The starting design is a 65-residue minibinder with three helices, set against a putative DNA-binding domain-containing protein from Bacteroidota. The target sequence may be just one domain of that protein.

Target: MFTEIEIKSIISSGEGYNAEFKLSFPSKIKEITEEICAFANAAGGTLLIGVDDSNSIQGVSFDNSKHSSLQNSIREISPSLHCEIYAMEIESKEIVVIEVPSGDNKPYVFSGAIYVRQGPNSQKLTTVEEMRDFWYMAAFFRQVKIGVLTLTLEKKQ

Starting design: MSEFLDNLSPQEFSFFLFFGGDAFSLEQIKRVVKKNLKRQNKHDIIQIVRRFARKKGLEDYDFFA

The predicted pose of the binder on its target:
């Protein structure tokens, strides 16, 4: 879990490859889950709800209904992904923090699609070529991870 | 192969650190980070390294010397 100081640092740095801000919960909770899937397929990330696009804390209400809806939507990501979801009070305003890990079992799929980060945005892969290239990259680094493929790092200074 | 690691997209760099990174020593990772910090993706690379350092319980300043 982040401290208040860490959250303020994230907010001041602004949205980016590993951070996304939303003013409020969208009417379709799946929009949050698409972002979560994209973070899991990359380096992970932090999604803050209650922060506007000027990087100002505005606050948001978070109740058990929204928490349950979000958890249920996250369960639809395959393979299974665990995210930390909590509320935090900063400057007398409540925000919601969603910490998304970099998934150990990439690629991650939500609603039949792979989502990825493109700069500060999440994008759905829509073509066979894009999905194939992502699977190939995942397979390549899996082979490196398990020792089937050895990447040679030459000493160049 | 070494040229492949010299200029990674943010997506490739994320795979390198968070998926394939166990295959590399910390010193090897630092060399790859330094090479990629000299590219136009510097902002994204810095943020990815900070997340990696936090996950490993390491100080991010060790990577940015």

The binder's first helix lies between two parts of the target: loops bearing Y17, A42, A43 and K106, and a helical surface bearing F134, M137 and F141. Its third helix also meets the loops, around target Y17, N18 and A43, while its N-terminus and second helix reach toward target L151 and L153. All structures and binding effects described here are predictions, and nothing has been measured.

Each mutant is made from, and compared with, the working design, which is the best one so far.

## Mutant 1: position 43

The edit is H to N at position 43, a third-helix residue with no consistent contact with the target. Predicted binding is about the same. Asparagine finds no partner either, which probably explains the indifference, and the histidine stays.

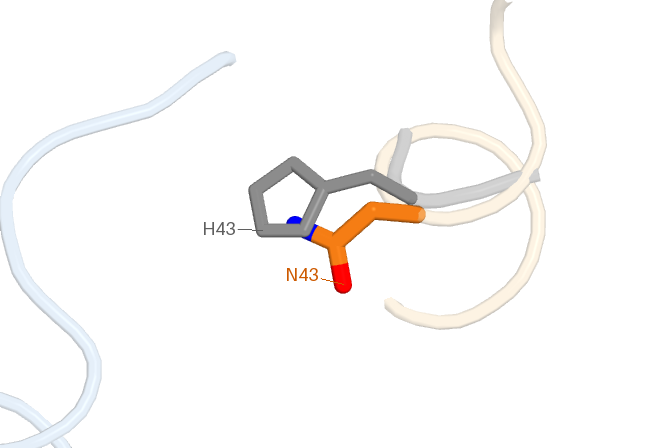
H to N at position 43, with the old side chain gray and the new one orange; target residues, blue in these close-ups, are too distant to appear here. Throughout, dashed lines are the polar contacts of just the one model drawn; the description keeps to bonds found in a majority of the models.

## Mutant 2: position 22

D to P at position 22 replaces a first-helix aspartate that only grazes target K145. The mutant is predicted to bind worse. Proline makes no lasting contact, although binder Q47 gains a hydrogen bond to the backbone of target Y17. Proline lacks an amide hydrogen and restricts the backbone, so it may disturb the end of this helix.

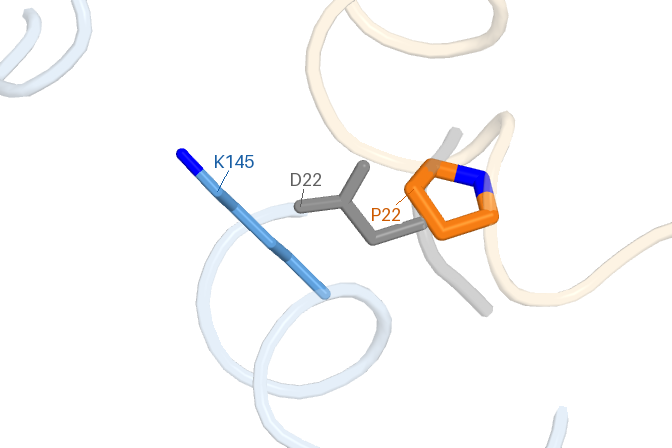
D to P at position 22, beside target K145.

## Mutant 3: positions 18, 28 and 54

This mutant combines F to L at position 18, Q to V at position 28 and R to V at position 54. On the target, the phenylalanine rests on A43 and S102, the glutamine on L153 and the arginine on F2. Together the edits are expected to reduce affinity greatly.

Positions 18 and 28 keep their partners, but binder V54 no longer reaches the target. Smaller side chains may fill the interface less well, and valine is a poor helix former, though no single edit can be blamed.

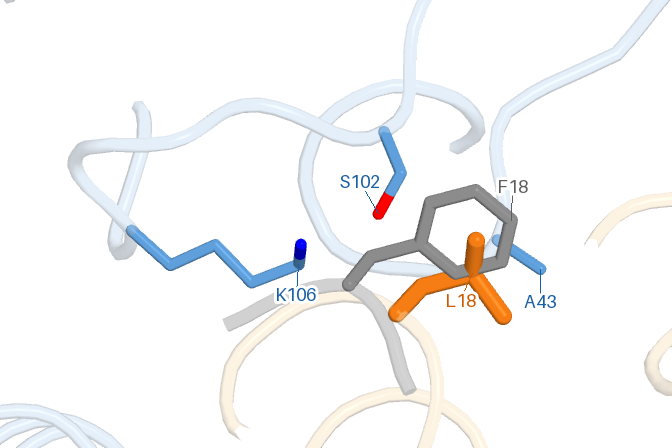
F to L at position 18, with target A43, S102 and K106.

## Mutant 4: position 19

F to Q at position 19 replaces a first-helix ring lying against target D104, F141 and R142. The mutant is predicted to bind better and becomes the working design.

Glutamine contacts target N105, K106 and F141 and forms hydrogen bonds to the backbones of K106 and A138. Its amide thus links the target's loop and helix, probably satisfying polar groups that a phenyl ring cannot.

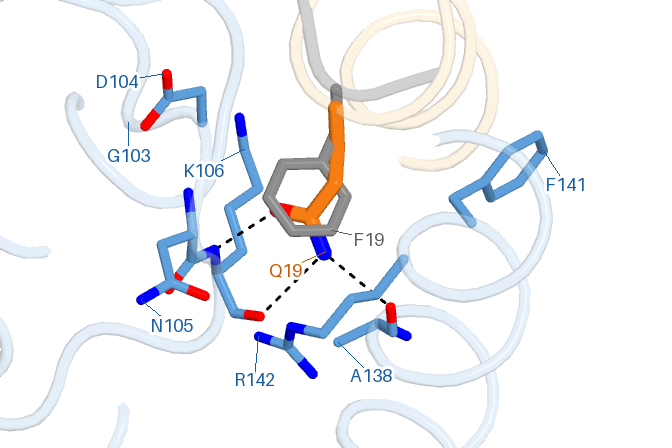
F to Q at position 19, among target D104, N105, K106, A138, F141 and R142.

## Mutant 5: positions 4, 14 and 47

The edits are F to E at position 4, S to F at position 14 and Q to H at position 47. Binder F4 covers target M137 and F141, S14 nestles against target A42 and A43 with a hydrogen bond to the latter's backbone, and Q47 brushes target N18. The mutant is far inferior by the score.

It cannot be placed reliably on the target, so its contacts are unknown. Plausible causes are a charge facing a hydrophobic patch and a ring forced into a serine's space.

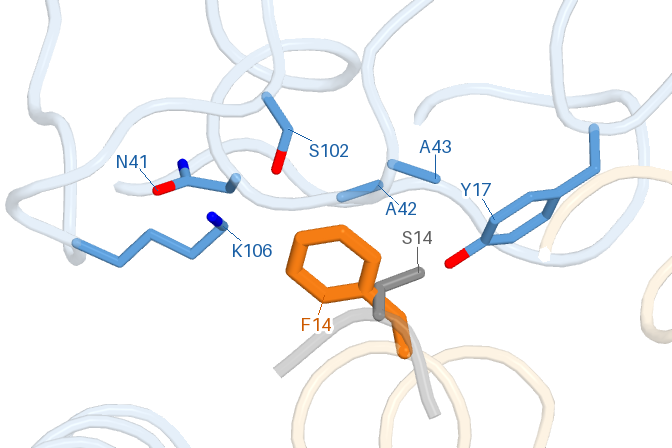
S to F at position 14, with target Y17, N41, A42 and A43.

## Mutant 6: positions 10, 28 and 31

Here P to M at position 10 joins Q to E at position 28 and R to E at position 31. The proline touches target Y17, the glutamine touches target L153, and the arginine just reaches target E154. The combination is expected to enhance affinity, and all three edits join Q19 in the working design.

Methionine keeps the Y17 contact, binder E28 forms a salt bridge with target K145, and binder E31 has no regular partner. The binder's S2 and L5 also settle against target V148. The salt bridge is an attractive explanation, but this mutant alone cannot separate the edits.

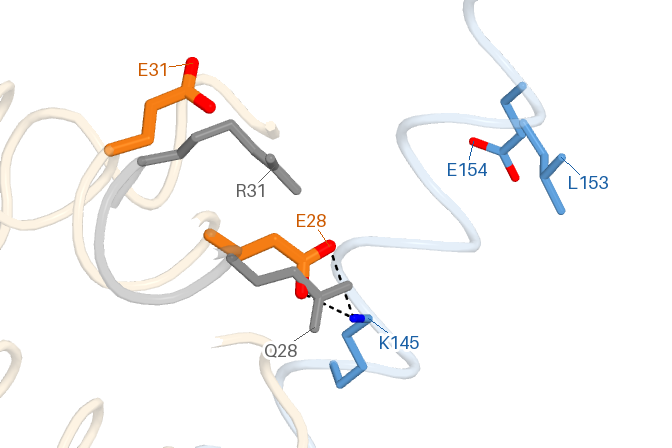
Q to E at position 28 and R to E at position 31, with target K145, L153 and E154.

## Mutant 7: positions 10, 11 and 12

Three neighbors change: M to W at position 10, Q to L at position 11 and E to M at position 12. The methionine touches target Y17, and the glutamate touches target M137 and F141. The glutamine meets target F134 and hydrogen-bonds to target Y17 and the N41 backbone. Predicted binding is much worse.

The binder adopts a different pose, with W10 off the target, L11 on target F141, and M12 on target F140, F141 and V144. Trading directional polar contacts for hydrophobic surface may let the helix settle elsewhere.

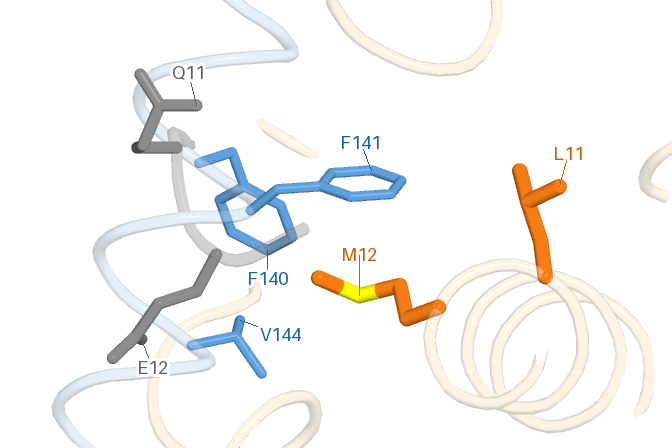
Q to L at position 11 and E to M at position 12, with the old binder laid onto the new pose near target F140, F141 and V144.

## Mutant 8: position 48

I to L at position 48 alters a third-helix residue seated on target Y17 and A43. This edit is expected to reduce affinity sharply.

Leucine keeps both partners and adds a backbone hydrogen bond to target N18. Binder M10 and S14 gain hydrogen bonds to target Y17, while binder Q19 and K55 lose theirs to target K106 and S102. The different branching may nudge the binder, but the contacts do not readily explain so large an effect.

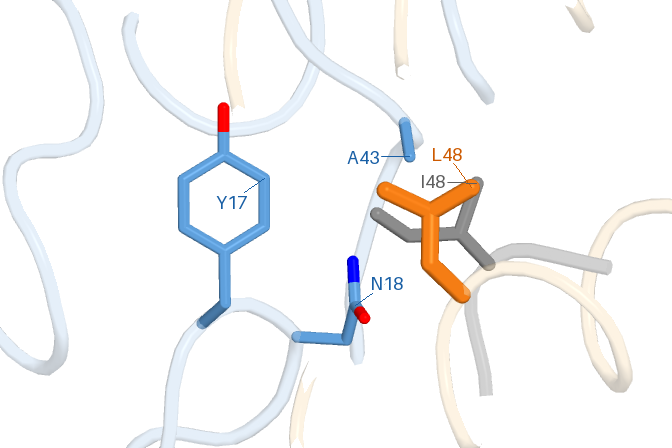
I to L at position 48, with target Y17, N18 and A43.

## Mutant 9: positions 18, 20 and 51

The edits are F to S at position 18, G to L at position 20 and R to L at position 51. The ring covers target A43 and S102, and the glycine shares a backbone hydrogen bond with target F141. The arginine runs along target N18, G44 and G45, hydrogen-bonding to the backbones of A43 and V100. The mutant is inferior by the score.

Binder S18 hydrogen-bonds to target K106 and L20 meets target F141, V144 and K145, but L51 retains only target N18. Losing the arginine's bonds and the ring's packing may outweigh the gains.

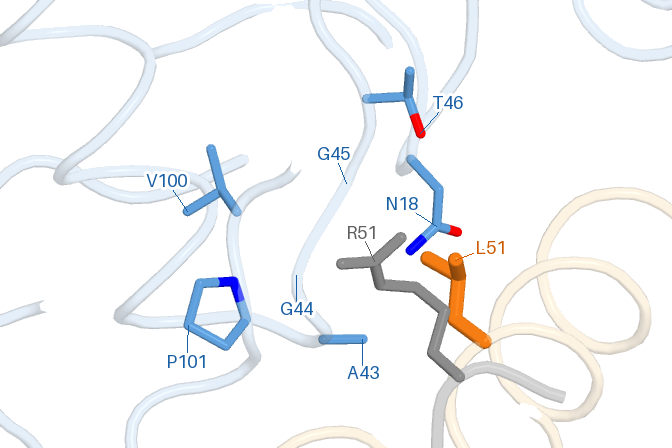
R to L at position 51, with target N18, A43, G44, G45 and V100.

## Mutant 10: leucine at position 24

F to L at position 24 changes a loop residue that leans on target V144 and K145. The mutant is predicted to bind worse. Leucine touches target V148 instead, and binder G20 loses its backbone hydrogen bond with target F141. A broad ring probably seats this loop better against the target helix.

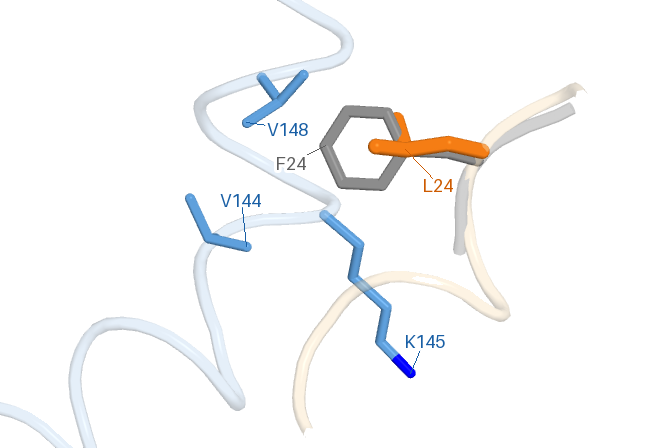
F to L at position 24, with target V144, K145 and V148.

## Mutant 11: tryptophan at position 24

F to W at position 24 puts a larger ring where phenylalanine meets target V144 and K145. Expected affinity is essentially unchanged, and the working design keeps F24. Tryptophan stays on K145 but leaves V144. Taken with the leucine result, this suggests that an aromatic face along the lysine is what counts.

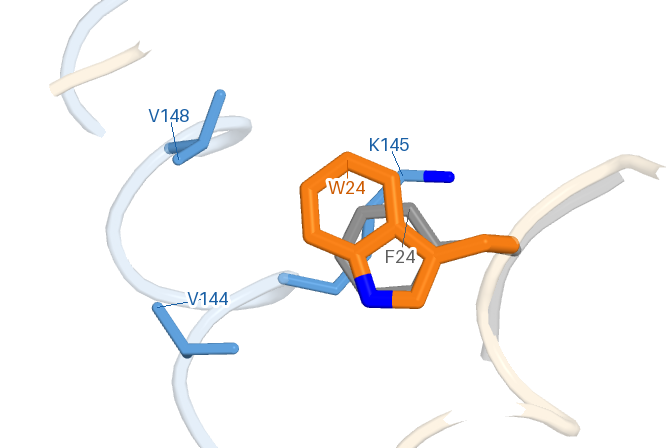
F to W at position 24, with target V144, K145 and V148.

## Mutant 12: position 15

F to W at position 15 changes a ring surrounded by target K106, F134, M137, A138 and F141. The edit is expected to reduce affinity.

Tryptophan keeps all these neighbors and adds a hydrogen bond to the backbone of target N41, but binder Q11 loses its backbone bond to target Y17. The pocket seems sized for phenylalanine, so a larger ring may displace the helix.

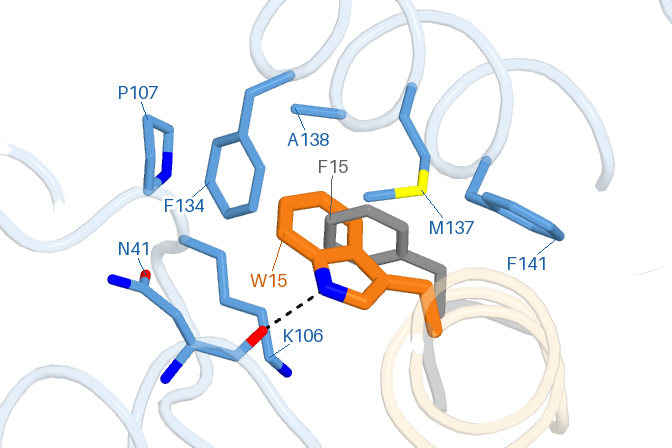
F to W at position 15, among target N41, K106, F134, M137, A138 and F141.

## Mutant 13: positions 5, 15 and 19

L to F at position 5 and Q to R at position 19 now accompany F to W at position 15. Binder L5 touches target V148, F15 fills its pocket, and Q19 hydrogen-bonds to target K106 beside F141 and R142. The mutant is predicted to bind worse.

Binder F5 moves to target L151, and W15 makes the same contacts as before. Binder R19 bonds to the K106 backbone but sits close to target R142. Repulsion may contribute, although the tryptophan is already unfavorable alone.

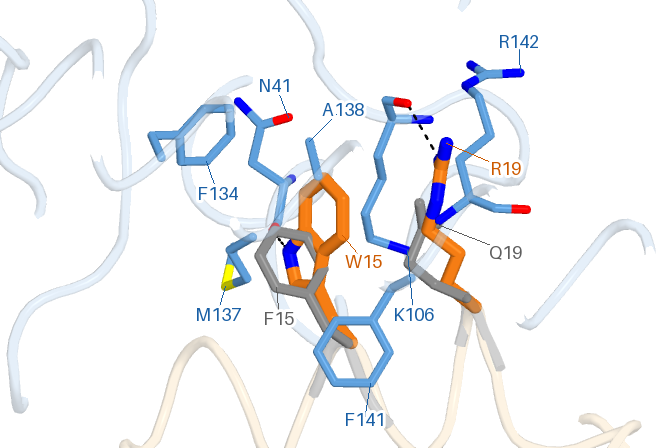
F to W at position 15 and Q to R at position 19, with target K106, F134, F141 and R142.

## Mutant 14: position 14

S to N at position 14 enlarges the residue facing target A42 and A43. The result is inferior by the score. Asparagine keeps both contacts and hydrogen-bonds to target Y17, while binder Q11 loses its own bond to that tyrosine and the N-terminus leaves target V148. There is probably little spare room here.

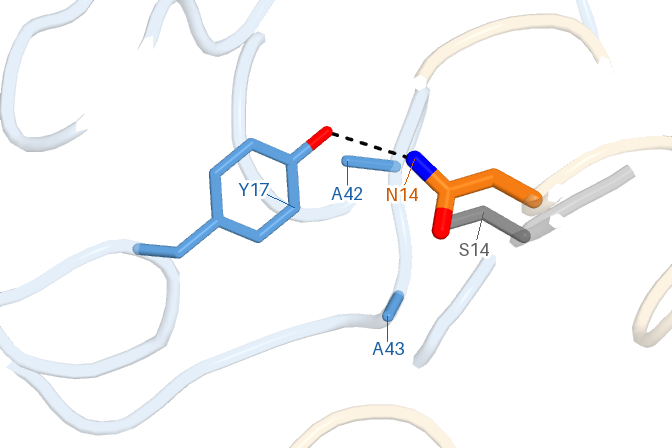
S to N at position 14, with target Y17, A42 and A43.

## Mutant 15: positions 2, 18 and 44

This mutant carries S to E at position 2, F to N at position 18 and D to R at position 44. On the target, the serine touches V148, the ring covers A43 and S102, and the aspartate lies against Y17 and hydrogen-bonds to its backbone. It is predicted to bind far worse.

No dependable placement emerges, so any explanation is tentative. Arginine's side chain cannot accept a hydrogen bond as aspartate's can, and asparagine offers much less packing surface than a ring.

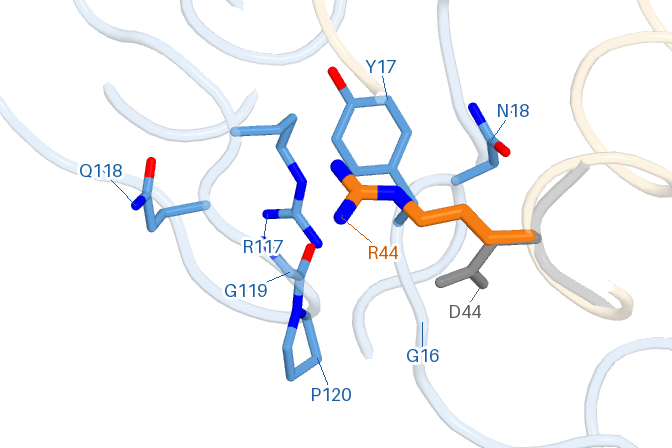
D to R at position 44, with the mutant laid onto the working design's pose near target G16, Y17, N18 and R117.

## Mutant 16: positions 11, 23 and 60

The edits are Q to L at position 11, A to G at position 23 and D to G at position 60. The glutamine engages target Y17, N41 and F134, the alanine touches target K145 and bonds to it through its backbone, and the aspartate has no stable contact. The set is expected to reduce affinity.

Leucine keeps the Y17 bond and contacts target A42, V116, F134 and M137, but gives up the N41 bond. Binder G23 only skims the target. Lost hydrogen bonds and glycine's flexibility could both be responsible.

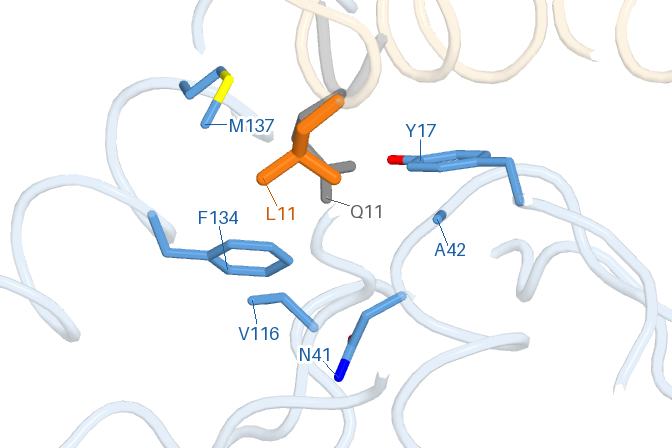
Q to L at position 11, with target Y17, N41, A42, V116, F134 and M137.

## Mutant 17: positions 18, 19 and 28

F to Y at position 18 comes with Q to W at position 19 and E to D at position 28. The old residues respectively cover target A43 and S102, hydrogen-bond to target K106 and pair with target K145. The mutant is greatly inferior by the score.

Tyrosine keeps the same partners. Tryptophan spreads from target N105 and K106 to the helix but makes no hydrogen bond, and the shorter aspartate touches target L153 without a salt bridge. These polar losses are likely causes, though neither is isolated.

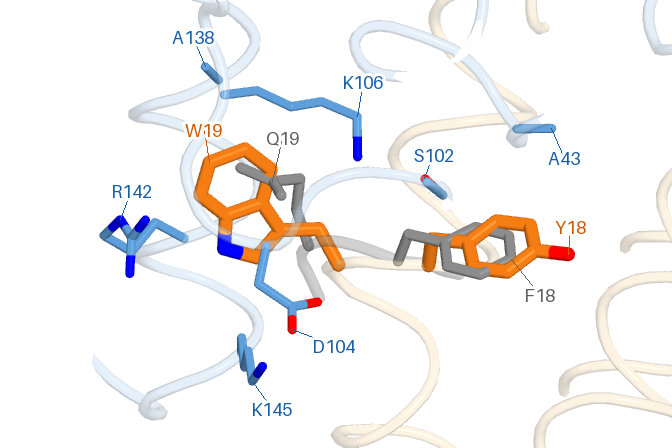
Q to W at position 19 and F to Y at position 18, with target A43, S102, K106, A138 and R142.

## Mutant 18: positions 16, 48 and 54

The edits are F to V at position 16, I to F at position 48 and R to F at position 54. Binder F16 meets target F141, I48 sits on target Y17 and A43, and R54 touches target F2 and forms a salt bridge with target E99. A large drop in affinity is predicted.

The pose shifts. Binder V16 and F48 keep the old partners, with F48 also reaching target N18, while F54 loses contact. Crowding at position 48 and the missing salt bridge may both contribute.

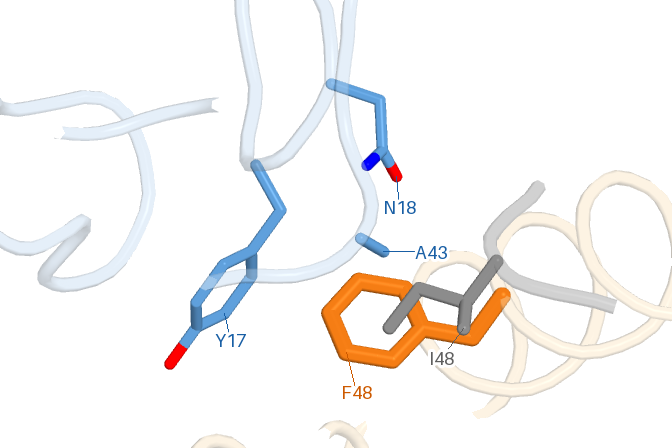
I to F at position 48, with target Y17, N18 and A43.

## Mutant 19: position 28

E to K at position 28 reverses the charge of the residue paired with target K145. The mutant is predicted to bind worse. Lysine makes no persistent contact, as one would expect near another positive charge. This single edit supports the inference that the glutamate's salt bridge is useful.

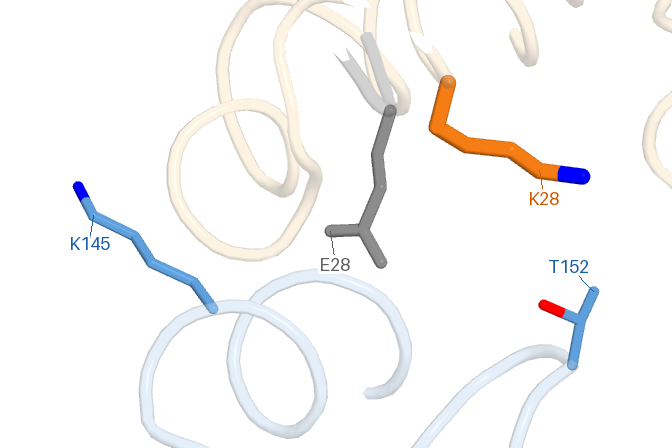
E to K at position 28, with target K145 and T152.

## The final design and what the target favors

The best design overall is mutant 6, which carries F to Q at position 19, P to M at position 10, Q to E at position 28 and R to E at position 31. It is predicted to bind far better than the start, and its interface is modelled with confidence.

Final design: MSEFLDNLSMQEFSFFLFQGGDAFSLEEIKEVVKKNLKRQNKHDIIQIVRRFARKKGLEDYDFFA

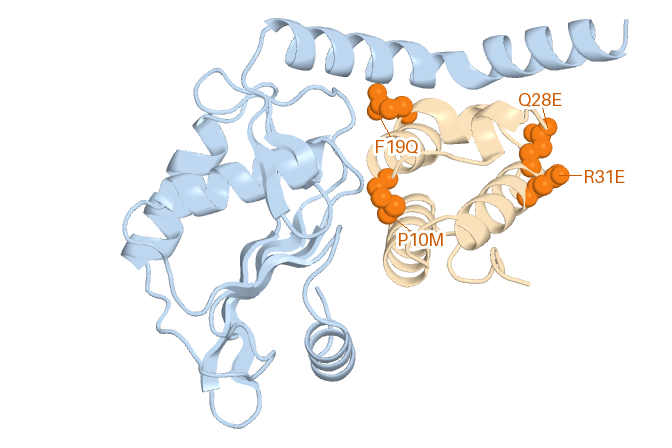
The final complex, with the target pale blue, the binder pale orange and the side chains that differ from the start as orange spheres.

The predictions favor a first helix that combines closely fitted packing with well-placed polar groups. Phenylalanine at position 15 suits the pocket by target F134, M137 and F141, a small serine at 14 suits target A42 and A43, and glutamine at 19 supplies hydrogen bonding at target K106. Around target K145, they favor an aromatic ring at binder position 24 and glutamate at 28. On the third helix, isoleucine at 48 is strongly preferred to leucine against target Y17 and A43.

Binder F4 and F18 for packing, and Q11, D44, R51 and R54 for polar contacts, also look worth keeping, though they change only alongside other edits. The separate value of binder M10 and E31 is unknown.

The predictions argue against extra bulk at positions 14 and 15, a reshaped side chain at 48, proline at 22, leucine at 24 and a positive charge at 28. They also caution against judging an edit by its own new contacts, since a hydrogen bond gained at one position often comes with another lost nearby.